A nanobody against the ribosomal processing cysteine protease Prp

The binder covers a face of Prp from Spirochaetota made of a helix bearing both hydrophobic and charged side chains, the loop and strand that follow it at the C-terminus, and a loop near the N-terminus. All structures and binding outcomes here are computational predictions, and none has been measured.

Target sequence: MIKVIFIKKEKCNSTYAYNFIEISGHASYNSNISLPCAAISFLIQSVSGFLKLHNIEACQDDGDTCSFNLDKLKQFDPDLVDYFVFSLKLIARDFPDDINIIY

Starting nanobody: QVQLVETGGGLVQAGGSLRLSCATSGFTSDVYWMGWYRQAPGKERELVASISSNGKIGYADSVKGRFTISRDNAKNTISLEMNSLKPDDTAVYYCNIDDIRKVNGQNWGQGTQVTVSS

This is the structural model for those sequences.
Amino acid sequence: MIKVIFIKKEKCNSTYAYNFIEISGHASYNSNISLPCAAISFLIQSVSGFLKLHNIEACQDDGDTCSFNLDKLKQFDPDLVDYFVFSLKLIARDFPDDINIIY
Amino acid sequence: QVQLVETGGGLVQAGGSLRLSCATSGFTSDVYWMGWYRQAPGKERELVASISSNGKIGYADSVKGRFTISRDNAKNTISLEMNSLKPDDTAVYYCNIDDIRKVNGQNWGQGTQVTVSS
């Protein structure tokens, strides 16, 4: 089970529902890699790599959990926030037994 | 304006059944996620069951085989059939619809109390 947790980590005005995304866990697979794991991993790596190319420190990976700071992403590029969130939810829509969206 | 109204909650004995219903209005997106979440006192909110705009369905492990989510597009409702209820299922149940094209696309109902007594 992959968990995608949308978290509000600061007291902010009521216009924001969350400002961090934490992605952790693993999908069940009986071989090397599953489709939902590959899709999530590609999205994480592509976004984090693009941020590193621009020297933006908005994601952290401790080996178990990858955390994205949406406030920092928004300061860099608000369209990237829209793309990232939309892409996560779109993948989760297609793999509801493997990816759990938590608010 | 999007409105979600939950009905069907109540008190039931362990082993009993309940059917929750969520009436939706004012929602116009064709790319969405709908679900039932629950929250017990002192616990985090958890996803119980979901159905997406393309018809794919997911369940929490704790309710698989006991709960069934369904959608009636003609009546703009989603339902949660809850069978073999346990005291651990006691919580406030929330209906949610999320326009996944928006970062803040979530819409929540006010919740309905489900209480399962032994």
């Amino acid at each position: 089970m992959i968990k995608v947790i949308f978290i509000k980590k600061e007291k902010c005005n009521s216009t924001y529902a969350y400002n961090f995304i934490e992605i952790s866990g693993h999908a069940s697979y009986n071989s090397n890699i599953s489709l939902p794991c590959a899709a999530i991993s590609f999205l994480i790596q592509s976004v984090s790599g693009f941020l590193k190319l621009h020297n933006i420190e908005a994601c952290q990976d401790d080996g178990d959990t990858c955390s994205f700071n949406l406030d920092k992403l928004k300061q860099f590029d608000p369209d990237l926030v829209d793309y990232f969130v939309f892409s996560l939810k779109l993948i989760a829509r297609d793999f509801p037994d493997d990816i759990n969206i938590i608010y | 304006q999007v409105q979600l109204v939950e009905t069907g909650g109540g008190l039931v004995q362990a082993g009993g059944s309940l059917r929750l219903s969520c009436a939706t209005s004012g929602f116009t997106s064709d790319v969405y996620w709908m679900g039932w979440y629950r929250q017990a006192p002192g616990k985090e909110r958890e996803l119980v069951a979901s159905i997406s705009s393309n018809g794919k369905i997911g369940y929490a492990d704790s309710v698989k085989g006991r709960f069934t989510i369904s959608r009636d597009n003609a009546k703009n409702t989603i339902s949660l059939e809850m069978n073999s209820l346990k005291p651990d299922d006691t919580a406030v149940y929330y209906c949610n619809i999320d326009d996944i094209r928006k970062v803040n696309g979530q819409n929540w109902g006010q919740g309905t109390q489900v209480t399962v007594s032994s």

Numbering runs sequentially along each chain, without an antibody scheme. At the start, the binder's CDR1 and CDR2 gather around target Arg93 and Asp94, CDR3 lies along the helix, and the framework meets the C-terminal strand. Each mutant is built on, and compared with, the best design so far, called the working design.

The mutant N54D/N104Y ranks about level with the start and is not kept. In CDR3, Asn104 only grazes the target, whereas tyrosine lies against target Tyr16, Ala17 and Tyr18 and hydrogen-bonds to the Tyr18 backbone. In CDR2, Asp54 trades a hydrogen bond with target Asp94 for a like-charge encounter. A gain and a penalty may be cancelling.

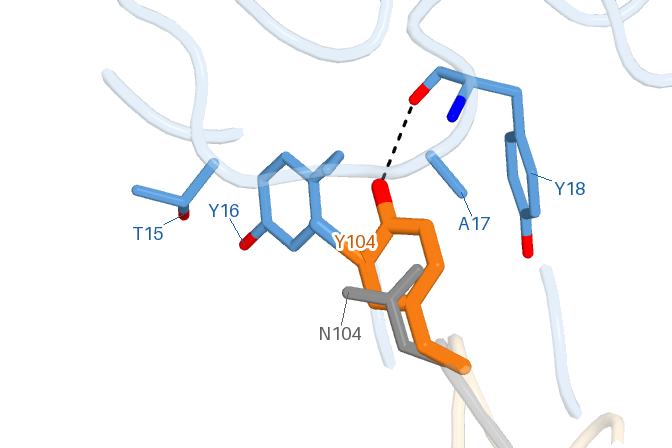
N104Y beside target residues Thr15 to Tyr18, with the old side chain gray, the new one orange and the target blue. Each close-up shows one of several predicted models, with close polar atoms joined by dashes; the text follows the consensus of the predictions, so the two can differ.

K56R/I57T/I100L ranks lower. In the working design, Lys56 of CDR2 holds target Asp94 and Pro96, Ile57 is peripheral, and Ile100 of CDR3 rests on target Phe86, Lys89 and Leu90. The mutant cannot be placed reliably on the target, so its contacts offer no explanation.

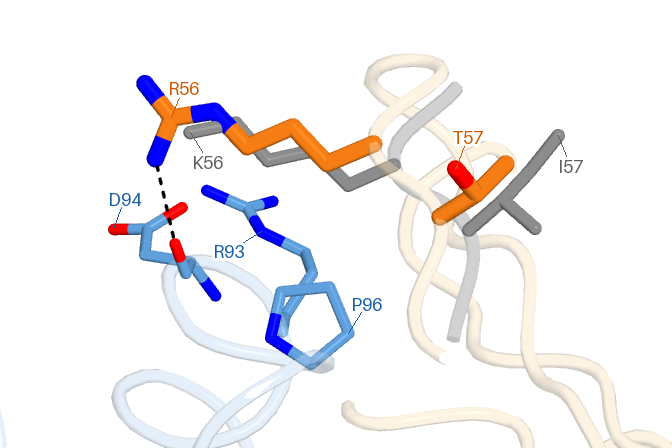
K56R and I57T near target Arg93, Asp94 and Pro96.

V31L/S52A/S53D is superior by the score and becomes the working design. In CDR1, Val31 scarcely reaches target Arg93, but the longer leucine lies against both Arg93 and Phe86. In CDR2, Ala52 mostly gives up serine's contact with that arginine, while Asp53 turns a glancing contact into a salt bridge. Hydrophobic cover and an opposite charge both plausibly suit this part of the helix, though their shares cannot be separated.

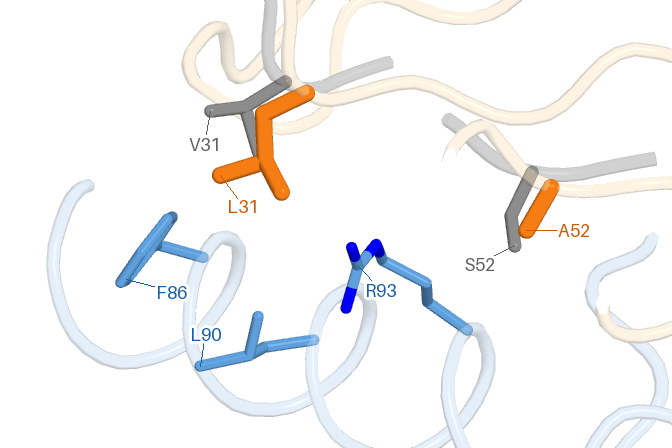
V31L and S52A with target Phe86, Leu90 and Arg93.

With L31W/N54D/N104F, predicted binding is weaker. Trp31 reaches target Leu90 but leaves Arg93. Asp54 forms a salt bridge to Arg93, yet again sits near the negative Asp94, and binder Lys56 loses its bond to the Asp94 backbone. Phe104 covers target Tyr16 to Tyr18 but lacks the bonds that asparagine now makes to the Thr15 and Ala17 backbone. The lost polar pairings may outweigh the added aromatic surface.

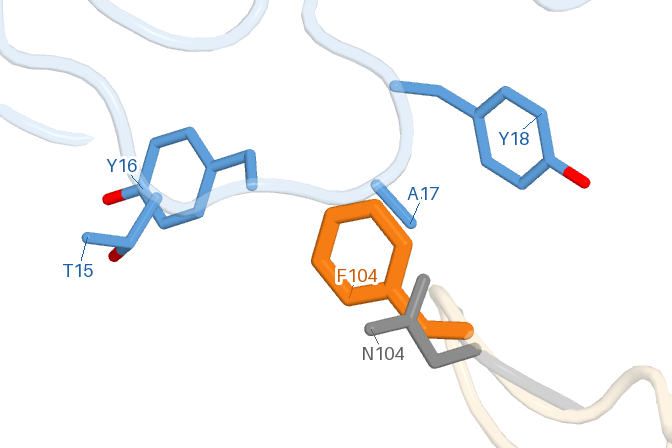
N104F against target Thr15, Tyr16, Ala17 and Tyr18.

K56R alone leaves the ranking essentially unchanged, and lysine stays. Arginine makes the same hydrogen bond to the backbone of target Asp94 and the same packing against Asp94 and Pro96. Either long, positive side chain seems to serve, which suggests that this replacement was not the main problem in K56R/I57T/I100L.

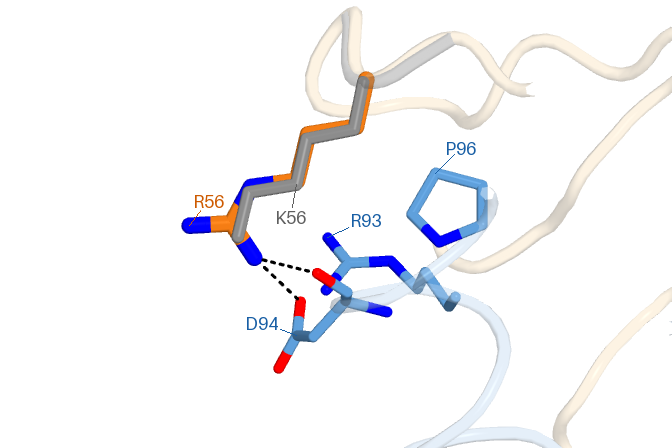
K56R alongside target Arg93, Asp94 and Pro96.

N54R/Y59K/D98W ranks far worse, and no dependable complex is predicted. Tyr59 of CDR2 has little target contact to lose, but Asn54 bonds to target Asp94, and Asp98 of CDR3 both pairs with target Lys89 and bonds to Tyr103. Tryptophan cannot supply that negative charge, and Arg54 would bring a positive one near target Arg93. Either could contribute.

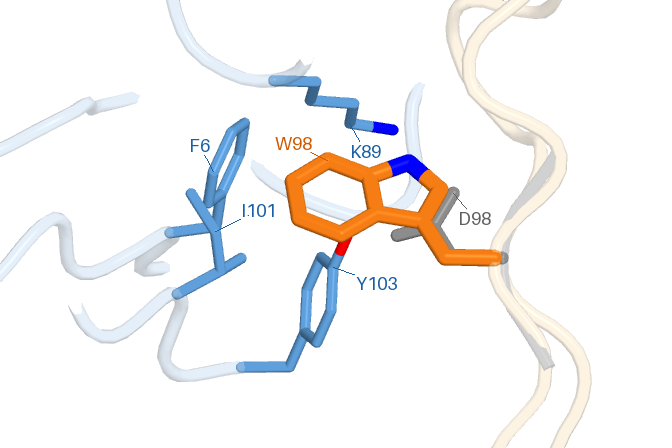
D98W laid onto the earlier design's pose, with target Phe6, Lys89, Ile101 and Tyr103.

The predicted effect of W33L is positive, and it is carried forward. Trp33 of CDR1 presses on target Lys89 and Ile101, while leucine merely brushes Arg93. Elsewhere, binder Ile100 regains contact with target Leu90, and binder Gln106 bonds to target Tyr103. Since the replacement stands alone, the credit is its own; perhaps removing the bulky ring lets CDR3 settle better.

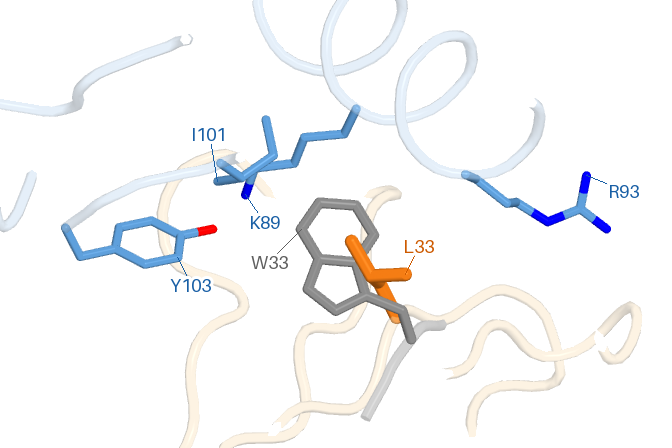
W33L among target Lys89, Arg93, Ile101 and Tyr103.

For K56F/R101Y, the ranking hardly moves, and the pair is not adopted. Phe56 still lies on target Asp94 and Pro96 but cannot donate lysine's hydrogen bond. In CDR3, Tyr101 packs against target Phe86, which arginine only skims. Better aromatic contact may be offsetting the lost bond.

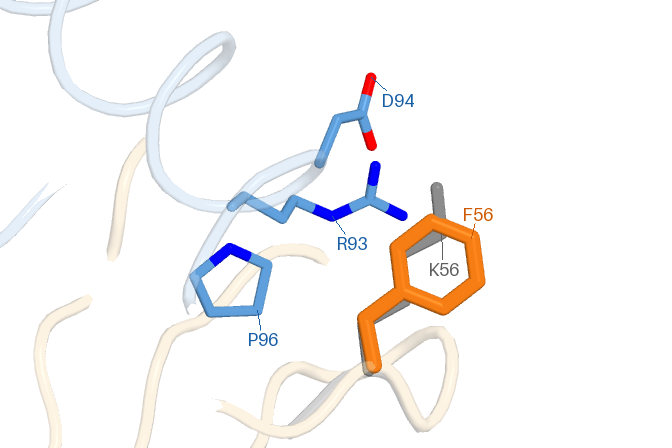
K56F next to target Arg93, Asp94 and Pro96.

K56N/I100Y/N104L is inferior by a wide margin. The shorter Asn56 bonds to the backbone of target Arg93 and lets go of Asp94 and Pro96. Tyr100 keeps target Lys89 and Arg93 but loses isoleucine's contact with Phe86. Leu104 still touches target Tyr16 but has no side-chain group for bonding to the loop backbone. Binder Asn54 also loses its bond to Asp94, so the cost is probably shared among several sites.

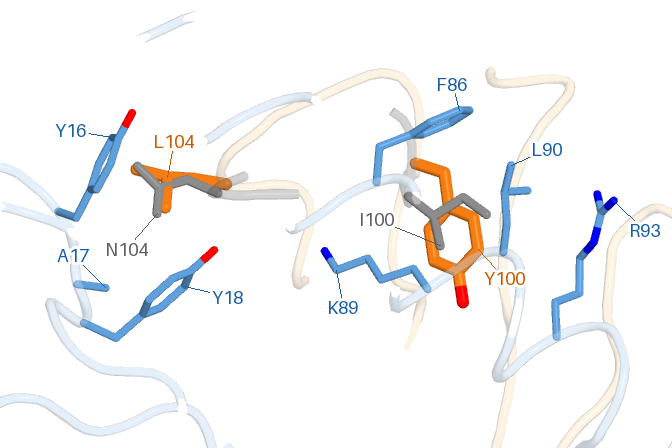
I100Y and N104L with target Tyr16 to Tyr18, Phe86, Lys89, Leu90 and Arg93.

Predicted binding is weaker for N54V/D98S/R101K. Val54 stays against target Arg93 but cannot hydrogen-bond to Asp94. Ser98 preserves the bond to target Tyr103 while losing both the salt bridge and the packing with Lys89. Lys101 is as distant from target Phe86 as arginine is, so the lost polar interactions at 54 and 98 are the likelier causes.

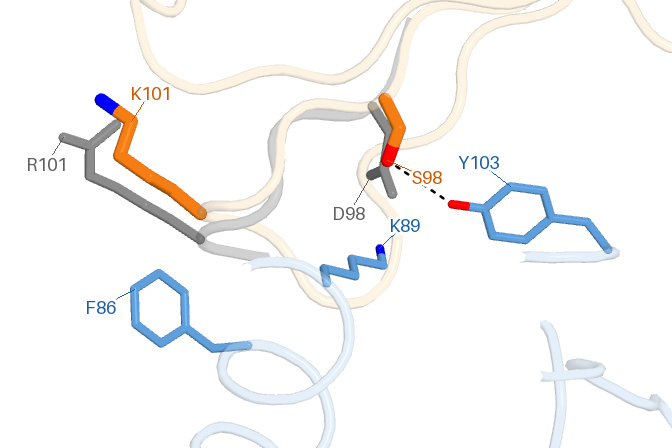
D98S and R101K near target Phe86, Lys89 and Tyr103.

G58N/G105Y ranks far lower. Both glycines sit at the margin of the interface. In CDR2, Asn58 adds hydrogen bonds to target Asn100 and the Pro96 backbone, while in CDR3, Tyr105 finds no stable partner. Meanwhile, binder Leu47, Asn54 and Tyr59 lose contacts with target Asn100, Asp94 and Asp97, respectively. The loops may need glycine's small size or backbone freedom at one or both positions.

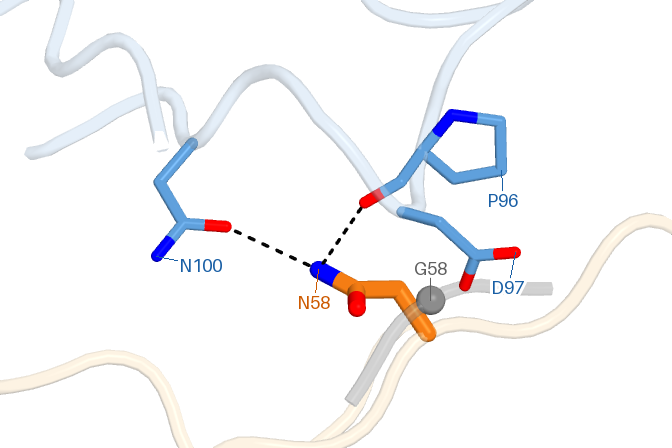
G58N with target Pro96, Asp97 and Asn100.

L31F/I57T scores about the same as the working design and is set aside. Phe31 has no lasting target contact, where leucine meets Phe86 and Arg93, and binder Ile100 also slips off Phe86. Thr57, like isoleucine, only skirts target Pro96 and Asp97. The contacts do not explain why these losses cost so little.

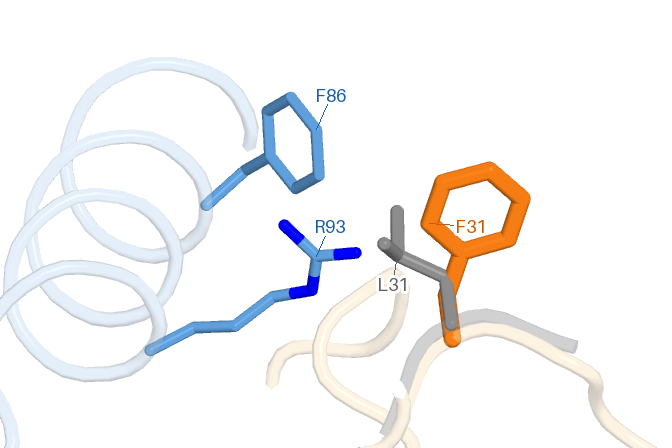
L31F beside target Phe86 and Arg93.

R101Y/N104D ranks higher and takes over as the working design. Tyr101 again converts a marginal contact with target Phe86 into packing between aromatic residues. Asp104 drops asparagine's bond to target Thr15, keeps the one to the Ala17 backbone, and lies against both Tyr16 and Ala17. Nearby, binder Val103 leaves target Tyr18 and binder Gln106 packs there. A small polar side chain appears to suit this loop's exposed backbone, but neither replacement is tested alone.

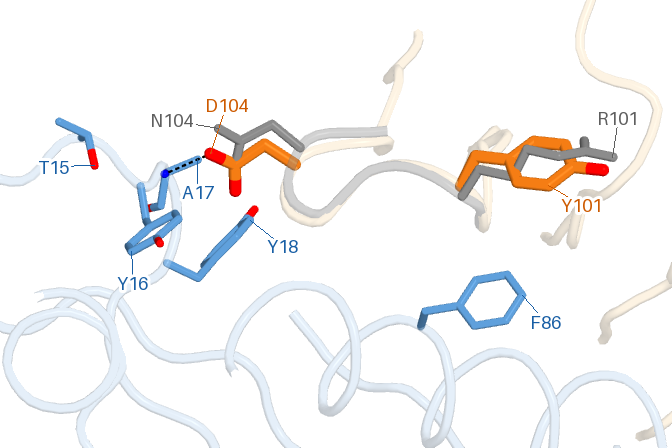
N104D and R101Y with target Thr15 to Tyr18 and Phe86.

The predicted effect of I57F/D98N/D104L is strongly negative. Phe57 remains as peripheral as isoleucine. Asn98 hydrogen-bonds to target Lys89 and Tyr103 but, being neutral, forms no salt bridge. Leu104 retains only target Tyr16, losing Ala17, and binder Asn54 and Lys56 both lose interactions with target Asp94. The result is consistent with a need for charge at 98 and hydrogen bonding at 104.

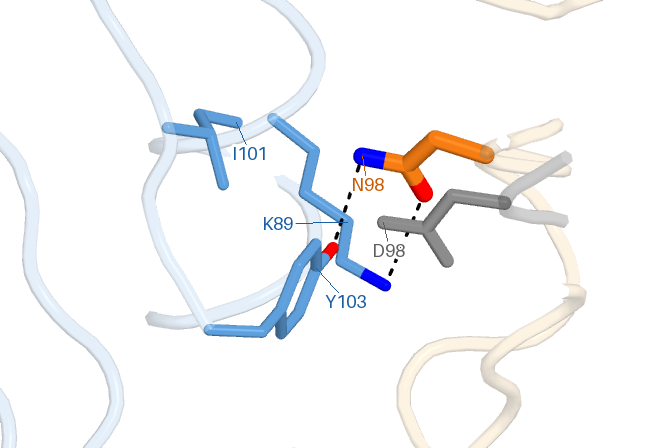
D98N with target Lys89, Ile101 and Tyr103.

L31Q/Q106F ranks worse. The polar Gln31 gives up leucine's packing on target Phe86, Leu90 and Arg93. In CDR3, Phe106 keeps contact with target Tyr18 and Tyr103 and adds Ala17, but cannot make glutamine's hydrogen bond to Tyr103. Either loss could matter, although Phe31 shed similar contacts with little apparent cost.

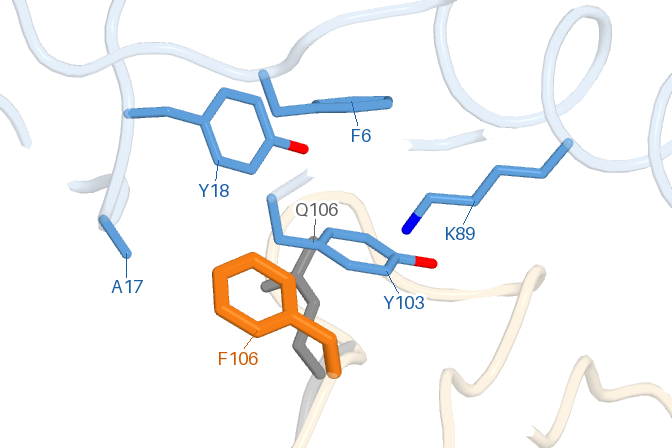
Q106F among target Phe6, Ala17, Tyr18, Lys89 and Tyr103.

With L33T/D98K, predicted binding is much weaker, and the binder has no trustworthy placement. Leu33 by now makes no consistent target contact, whereas Asp98 pairs with target Lys89. Lysine would replace that attraction with repulsion, making the charge reversal the more likely cause, though threonine could also alter the shape of CDR1.

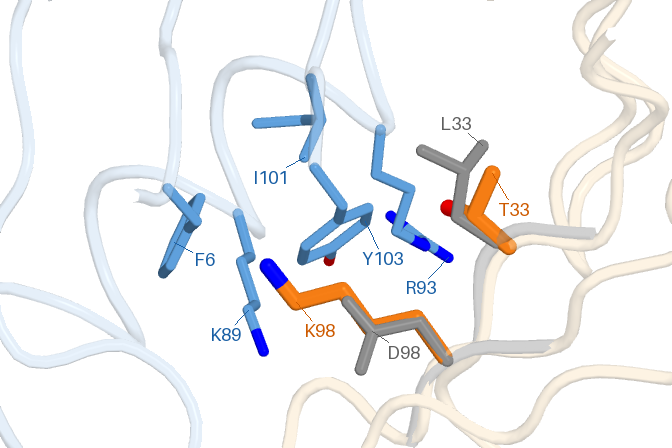
D98K and L33T laid onto the earlier design's pose, with target Phe6, Lys89, Arg93, Ile101 and Tyr103.

The best design overall carries V31L/W33L/S52A/S53D/R101Y/N104D. It ranks far above the start, and its interface is predicted with confidence.

Final sequence: QVQLVETGGGLVQAGGSLRLSCATSGFTSDLYLMGWYRQAPGKERELVASIADNGKIGYADSVKGRFTISRDNAKNTISLEMNSLKPDDTAVYYCNIDDIYKVDGQNWGQGTQVTVSS

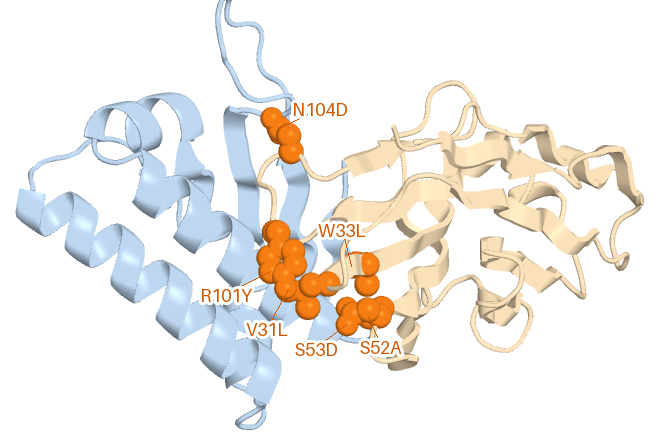
The final complex, with the target pale blue, the binder pale orange and side chains that differ from the start as orange spheres.

The predictions favor a binder that answers the charges on and just beyond the target helix. Binder Asp98 pairs with Lys89, and every mutant that replaces it ranks lower, though always alongside other replacements. Binder Asp53 pairs with Arg93, while target Asp94 is served by asparagine at 54 and a long, positive side chain at 56. The hydrophobic patch at target Phe86 and Leu90 is covered by binder Leu31, Ile100 and Tyr101, and binder Val103 sits against target Tyr16, Val81, Asp82 and Val85. At the edges, the favored design has a small polar residue at 104 for the target's loop backbone, with Tyr37, Gln106 and Trp108 holding target Tyr103.

The models argue against tryptophan at binder position 33, where leucine does better with less contact, and against replacing both glycines at 58 and 105. They also caution against a neutral or positive residue at 98, a negative one at 54 beside target Asp94, and leucine at 104. Added bulk is not reliably rewarded, particularly when it comes at the price of a hydrogen bond or salt bridge.